The surface covered by the binder, on the TY-Chap N-terminal domain-containing protein of Gordonia, combined a helical face of nonpolar and charged side chains with neighbouring loops and short helical segments. All structures and binding effects described here were inferred by computation, not observed.

Target sequence: MVDASDVFSESAFDAALERIWVRFRCELADLLDGMTADHPITVYALWTEMFGPQPTIAFTHTGNSRLRLTVAARDLYPYGPEDAERVALLTAEGWRSLRDGTCIREFAQRRVDAAAMAAQYALRDVWDVPDPTYLVSDQDRELRTFVTSRAAAREPKMR

The starting design, a helical minibinder of 63 residues: MTAEDIQTTKDLIIVITRRFERDNSKAIEKLGGSEELADVLQSFYDTFMAEYNYLQGLLKAAQ

Each step altered the best design so far, called the parent. Residues belong to the binder unless assigned to the target.

The first step made the replacements E4->W and D5->E in helix 1. E4 had only grazed target R23, with which D5 formed a salt bridge. Predicted affinity rose far above that of the start, and the variant became the parent. In a shifted pose, W4 lay against target R19, V22, R23, E155 and P156 and hydrogen-bonded to the backbone of target R154, while E5 met target A153. The broad indole probably suited the valine and the long arginine side chains, although this step alone could not apportion credit.

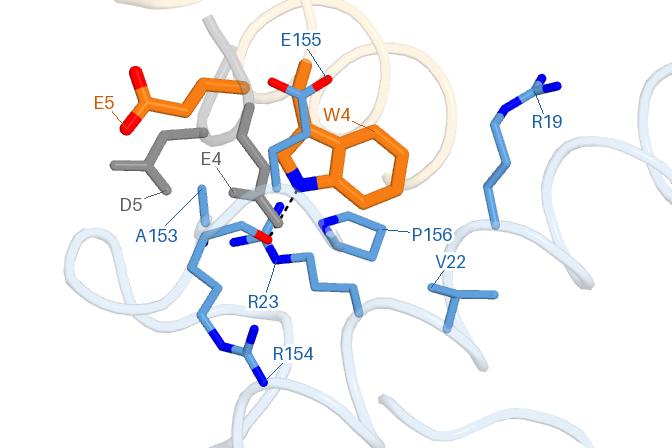
E4->W and D5->E near target R19, V22, R23 and A153 to P156, with old side chains gray, new ones orange and target residues blue. In every panel, a dashed line is a polar contact in that particular model; the text follows the consensus of the predictions, so the two can differ.

The second step introduced L12->Y and V15->W. L12 had rested on target I20, V147 and T148, and V15 on target A16, L17 and D131. The pair worsened modelled binding greatly, and the parent was kept. No reliable pose emerged, perhaps because large rings did not fit where smaller aliphatic groups had nestled.

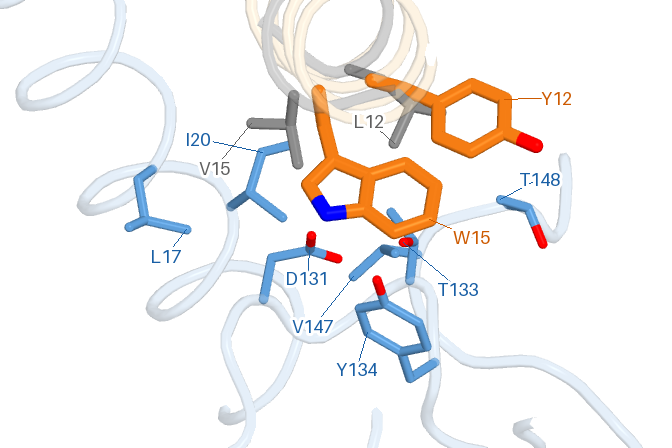
L12->Y and V15->W, laid onto the parent's pose, near target L17, I20, D131 and V147.

Next came R18->L, at an arginine that formed a salt bridge with target E10 and leaned on target F13. The model indicated a much weaker interface and could not place the binder with confidence. The lost charge pair was a possible cause, but so was the shape of leucine.

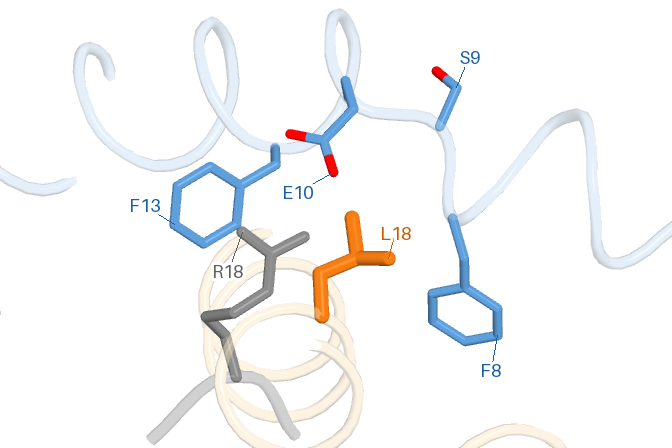
R18->L beside target F8, S9, E10 and F13.

The fourth step, R22->F, replaced an arginine that touched target F51 and P130, paired with target D131 and hydrogen-bonded to target Y134. What it did was boost predicted binding greatly, giving a new parent. F22 itself merely brushed target Y134, but the binder shifted: I16 reached target T133, D23 and K26 reached target F51, and M49 left target A4, V7 and F8. The benefit probably owed more to this repositioning than to the ring's own contacts.

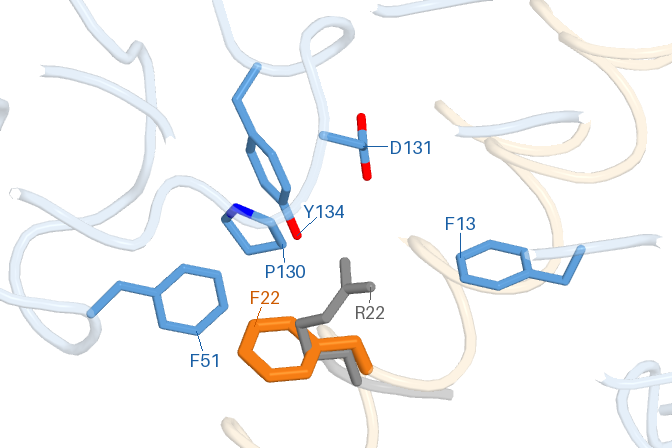
R22->F among target F51, P130, D131 and Y134.

In helix 2, the fifth step combined Y45->L and L58->V. Y45 had no lasting contact with the target, and L58 scarcely reached target A151. The pair was notable for hardly moving predicted binding, and the parent stayed. V58 met target E155 and E5 formed a salt bridge with target R154, but these peripheral contacts apparently added little.

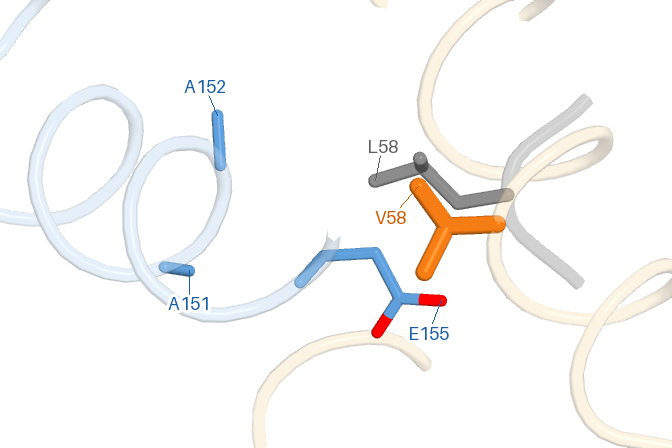
L58->V near target A151, A152 and E155.

The sixth step made M1->V, at a terminus that held no steady contact, and F22->R, where the ring skimmed target Y134. With both introduced, binding was predicted to improve, and the variant became the parent. V1 stayed free, while R22 recovered target P130, the salt bridge to target D131 and the hydrogen bond to target Y134. W4 also regained contacts with target R19 and V22 that had lapsed. Arginine may have suited the shifted pose, but the contacts did not fully explain why both its removal and its return accompanied gains, and V1 was never tested alone.

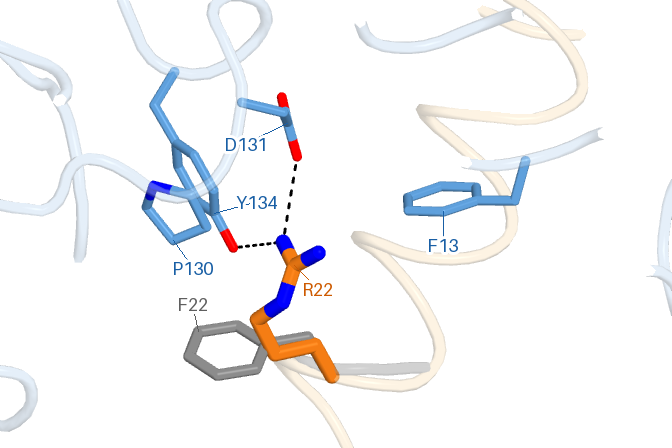
F22->R beside target F13, P130, D131 and Y134.

The seventh step paired I13->F, at a position without steady target contact, with R22->M, at the arginine holding target P130, D131 and Y134. Computed affinity fell below the parent's. F13 found no partner and M22 kept only target P130, so the lost polar bonds were a plausible cause, though an effect of F13 could not be excluded.

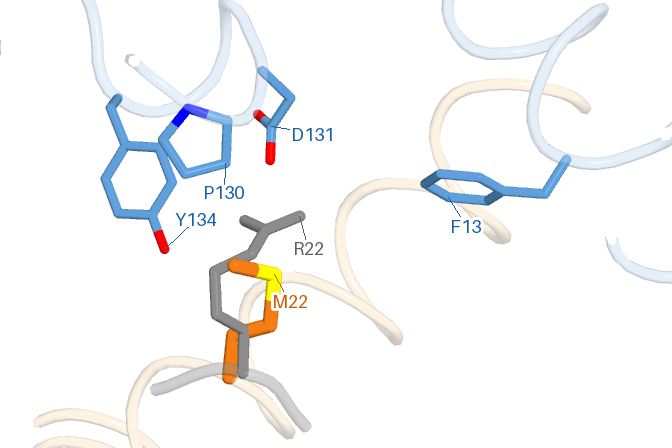
R22->M with target F13, P130, D131 and Y134.

T8->Y and D11->M followed. T8 had hydrogen-bonded to target R23, while D11 lay on target A16 and I20 and formed a salt bridge with target R19. Together they worsened expected binding severely. The binder took a different pose, with Y8 against target F8, F13, A16 and R150 and hydrogen-bonded to target D131, and M11 against target V7, F8 and F13. The short polar residues had probably helped keep the helix in register.

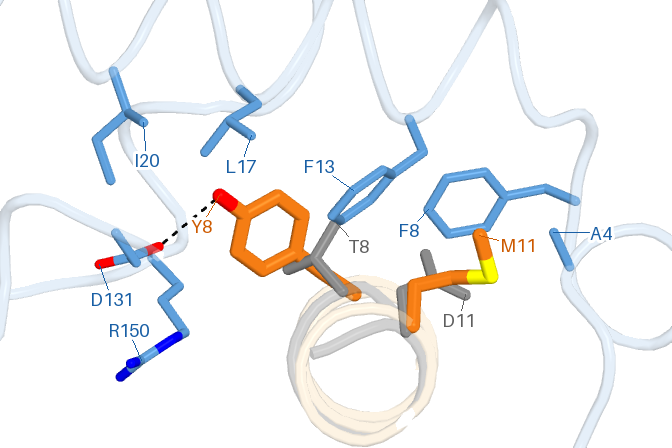
T8->Y and D11->M, with the parent laid onto the new pose, near target F8, F13, D131 and R150.

The ninth step, W4->D, removed the indole that covered target R19, V22 and R23. According to the model, the interface weakened greatly. D4 hardly reached target R23, and in a shifted pose Q7, I16 and D23 left target R19, T133 and F51 respectively. Opposite charge was apparently no substitute for a broad surface laid over the target's arginines.

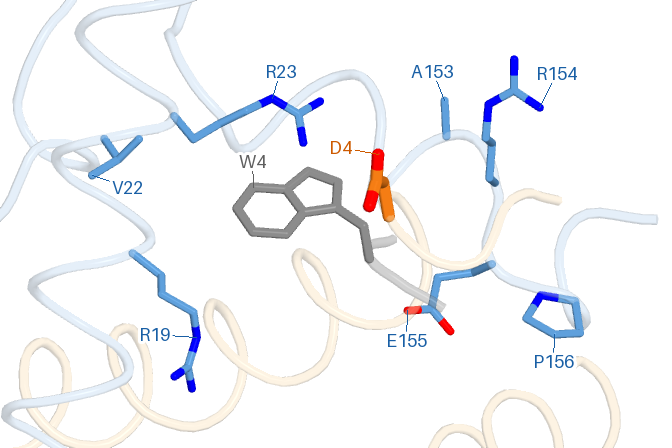
W4->D near target R19, V22 and R23.

The tenth step, R18->V, returned to the arginine engaging target E10 and F13. Its effect was to leave predicted binding about as it was, and the parent was retained. V18 lost the salt bridge but still touched target F13. The charge pair therefore seemed dispensable in this parent, and the contacts did not explain why leucine had fared so poorly in an earlier one.

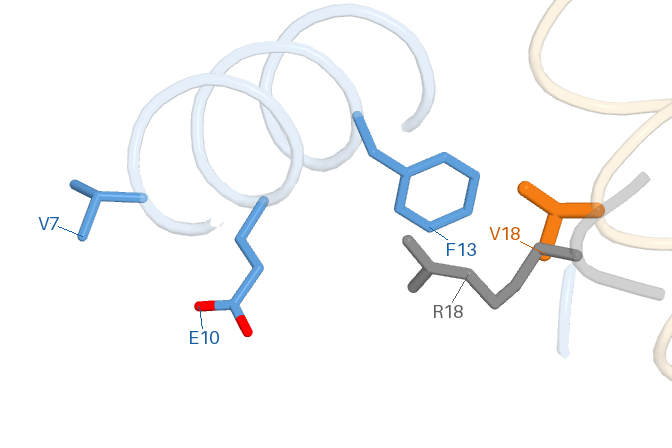
R18->V beside target V7, E10 and F13.

In the eleventh step, K30->Y changed a residue that just reached target M50, and F44->L a helix 2 ring resting on target F51. The pair drew notice for impairing modelled binding. Neither new side chain held a steady contact, and W4 slipped from target R19 and V22, although K10, L12 and Y54 found new partners. Loss of the aromatic pairing was a likely contributor, but was not isolated.

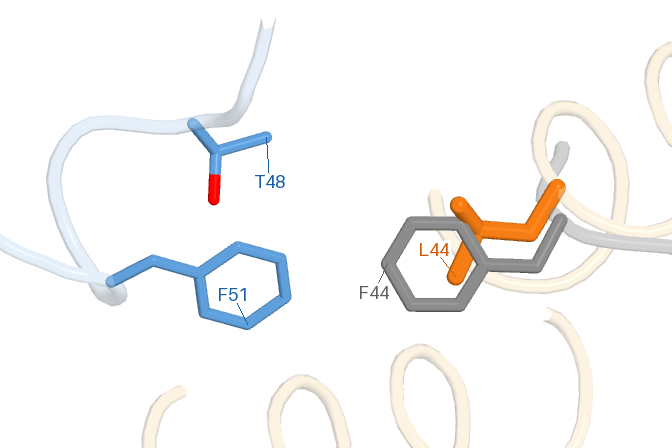
F44->L near target T48 and F51.

The twelfth step made R22->W, at the arginine bound to target P130, D131 and Y134. With tryptophan there, binding was expected to weaken. W22 spread over target F51, P130 and Y134 without the salt bridge or hydrogen bond, and W4 again left target R19 and V22. In this parent, extra aromatic surface apparently did not repay those losses.

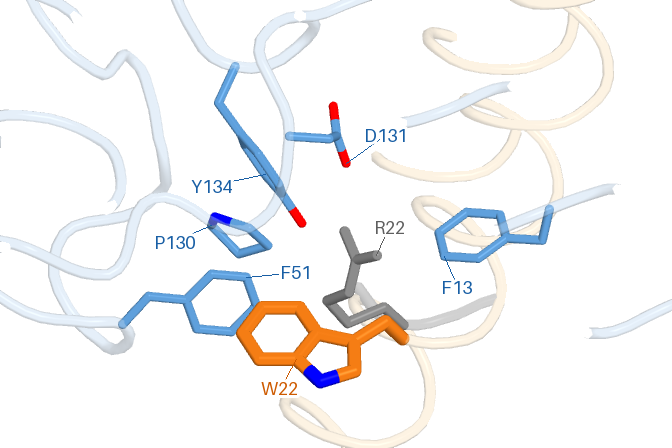
R22->W among target F51, P130, D131 and Y134.

The thirteenth step, L55->Q, altered a helix 2 leucine in only glancing contact with target T148. Predicted affinity dropped far below the parent's, and no dependable pose was found. So slight a contact could not explain this; the leucine may have supported the binder's own fold in a way that polar glutamine could not.

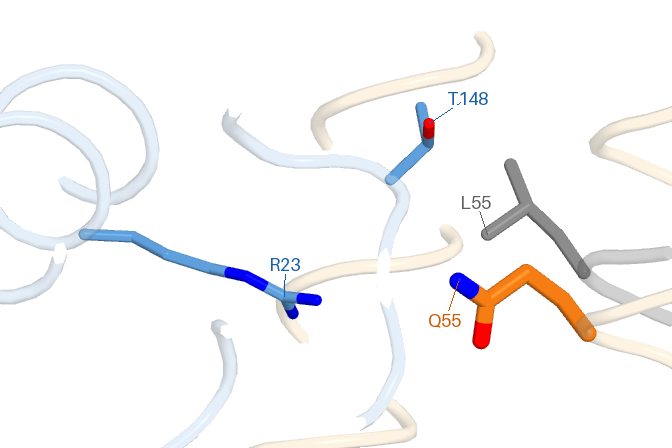
L55->Q, laid onto the parent's pose, near target R23 and T148.

The fourteenth step joined W4->D with V15->I. W4 had covered target R19, V22 and R23, and V15 had met target A16 and D131. The combination made computed binding much worse. I15 added target F13 and L17, but D4 only grazed target R23, and the shifted binder lost the contacts of I16 with target T133 and of D23 and K26 with target F51. The larger aliphatic group evidently could not compensate for the missing indole.

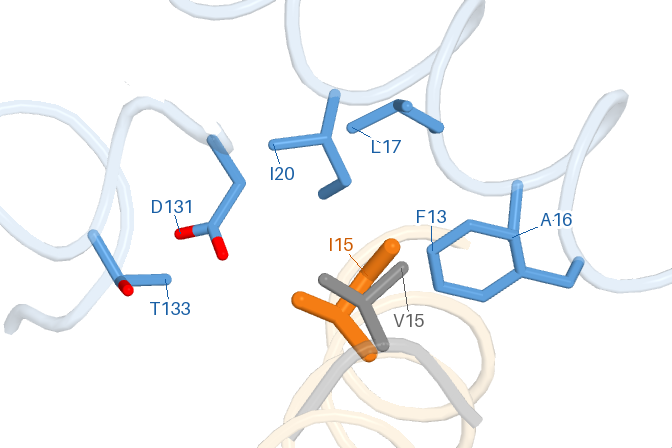
V15->I among target F13, A16, L17 and D131.

V15->K and D23->L came next. V15 had sat against target A16 and D131, while D23 touched target F51 and hydrogen-bonded to target Y134. The model reported a far weaker interface, with no trustworthy pose. Burial of a long, charged lysine, loss of the hydrogen bond, or both could have been responsible.

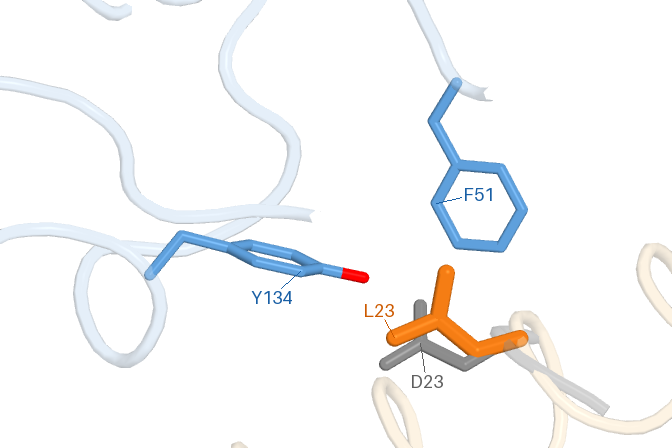
D23->L, laid onto the parent's pose, beside target F51 and Y134.

The sixteenth step combined D11->T and L58->K. D11 had paired with target R19 over target A16 and I20, whereas L58 had no steady partner. What the replacements did was reduce predicted binding sharply. T11 kept the nonpolar contacts but not the salt bridge, and K58 brought a positive charge near target R23. The pose shifted, W4 lost part of its seat and T8 lost its hydrogen bond. Both changes probably made the binder less complementary to the target's arginines.

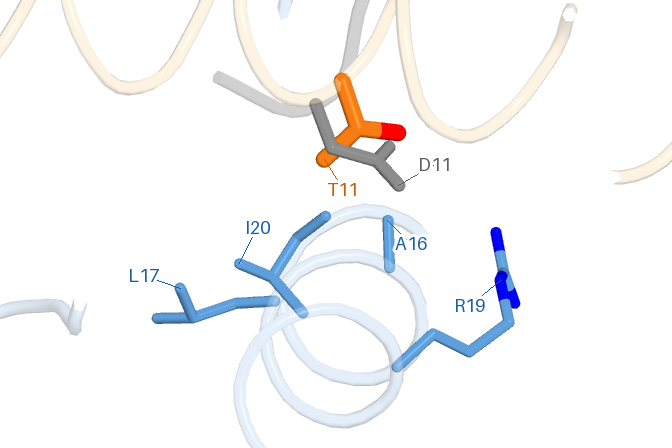
D11->T beside target A16, L17, R19 and I20.

The seventeenth step made R18->F, at the partner of target E10 and F13, and Q56->L, at a residue without lasting target contact. The pair was of interest because it impaired predicted binding. F18 kept only target F13, L56 remained unengaged, and W4 lost target R19 and V22. Since valine had been tolerated at position 18, the ring's bulk or L56 seemed a likelier cause than the missing charge.

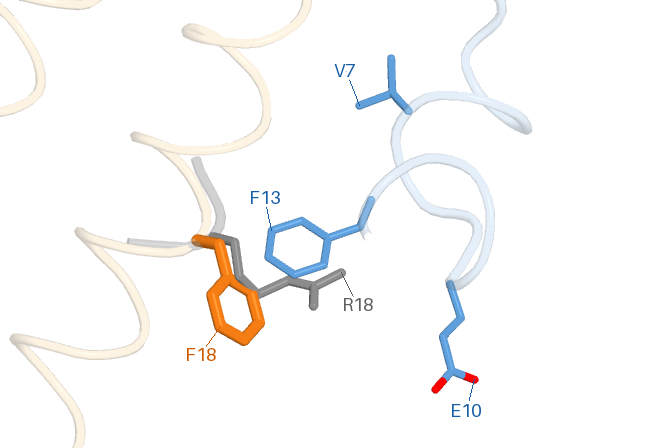
R18->F beside target V7, E10 and F13.

The eighteenth step, W4->E, put the starting glutamate in place of the indole lying on target R19, V22 and R23. Once it was introduced, binding was predicted to weaken greatly. E4 scarcely met target R23, and the pose shifted, with Q7, I16 and D23 losing contacts as they had with aspartate. This reversal suggested that tryptophan had supplied much of the first step's gain.

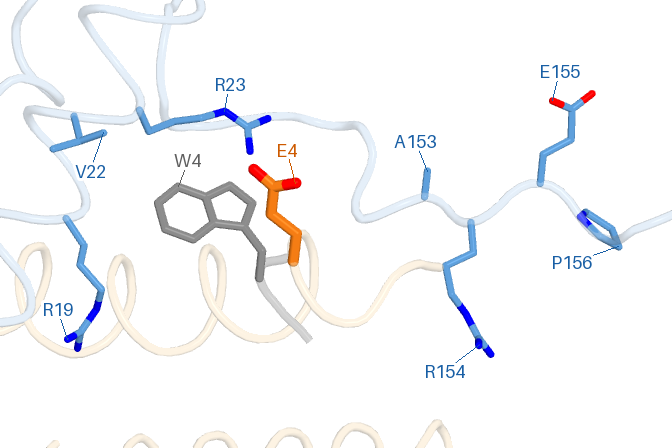
W4->E near target R19, V22 and R23.

The best design was that of the sixth step, which carried M1->V, E4->W and D5->E and had its original R22 restored. It was predicted to bind far better than the start, through a confidently modelled interface.

Final sequence: VTAWEIQTTKDLIIVITRRFERDNSKAIEKLGGSEELADVLQSFYDTFMAEYNYLQGLLKAAQ

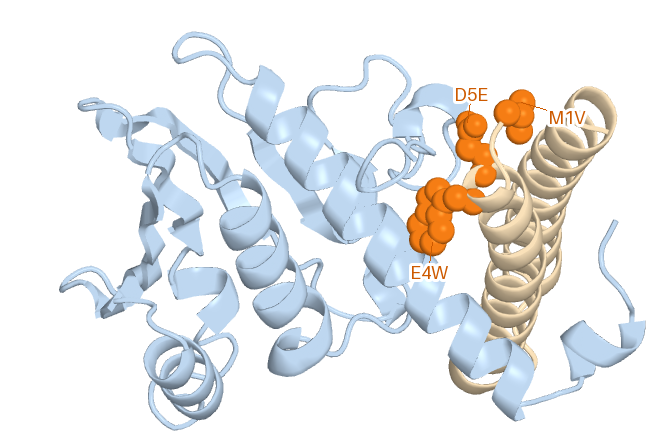
The whole final complex, with the target pale blue, the binder pale orange and the side chains that differ from the start as orange spheres.

The predictions favored an interface carried by helix 1, with the clearest preference being tryptophan at position 4, laid across target R19, V22 and R23. Paired replacements suggested keeping a small hydrogen-bonding residue at 8 and an acid at 11 for the same arginines, and modest aliphatic groups at 12 and 15. In the final pose, arginine was preferred at 22, facing target D131 and Y134, while R19, D23, K26 and F44 covered the patch formed by target T133, Y134 and F51. Position 18 accepted arginine or valine against target F13.

The predictions disfavored an acid at 4, leucine at 18, tryptophan at 22 and glutamine in place of L55. Less certainly, because the replacements came in pairs, they argued against large rings at 8, 12 and 15, lysine at 15, removal of D23 or F44, and positive charge near target R23.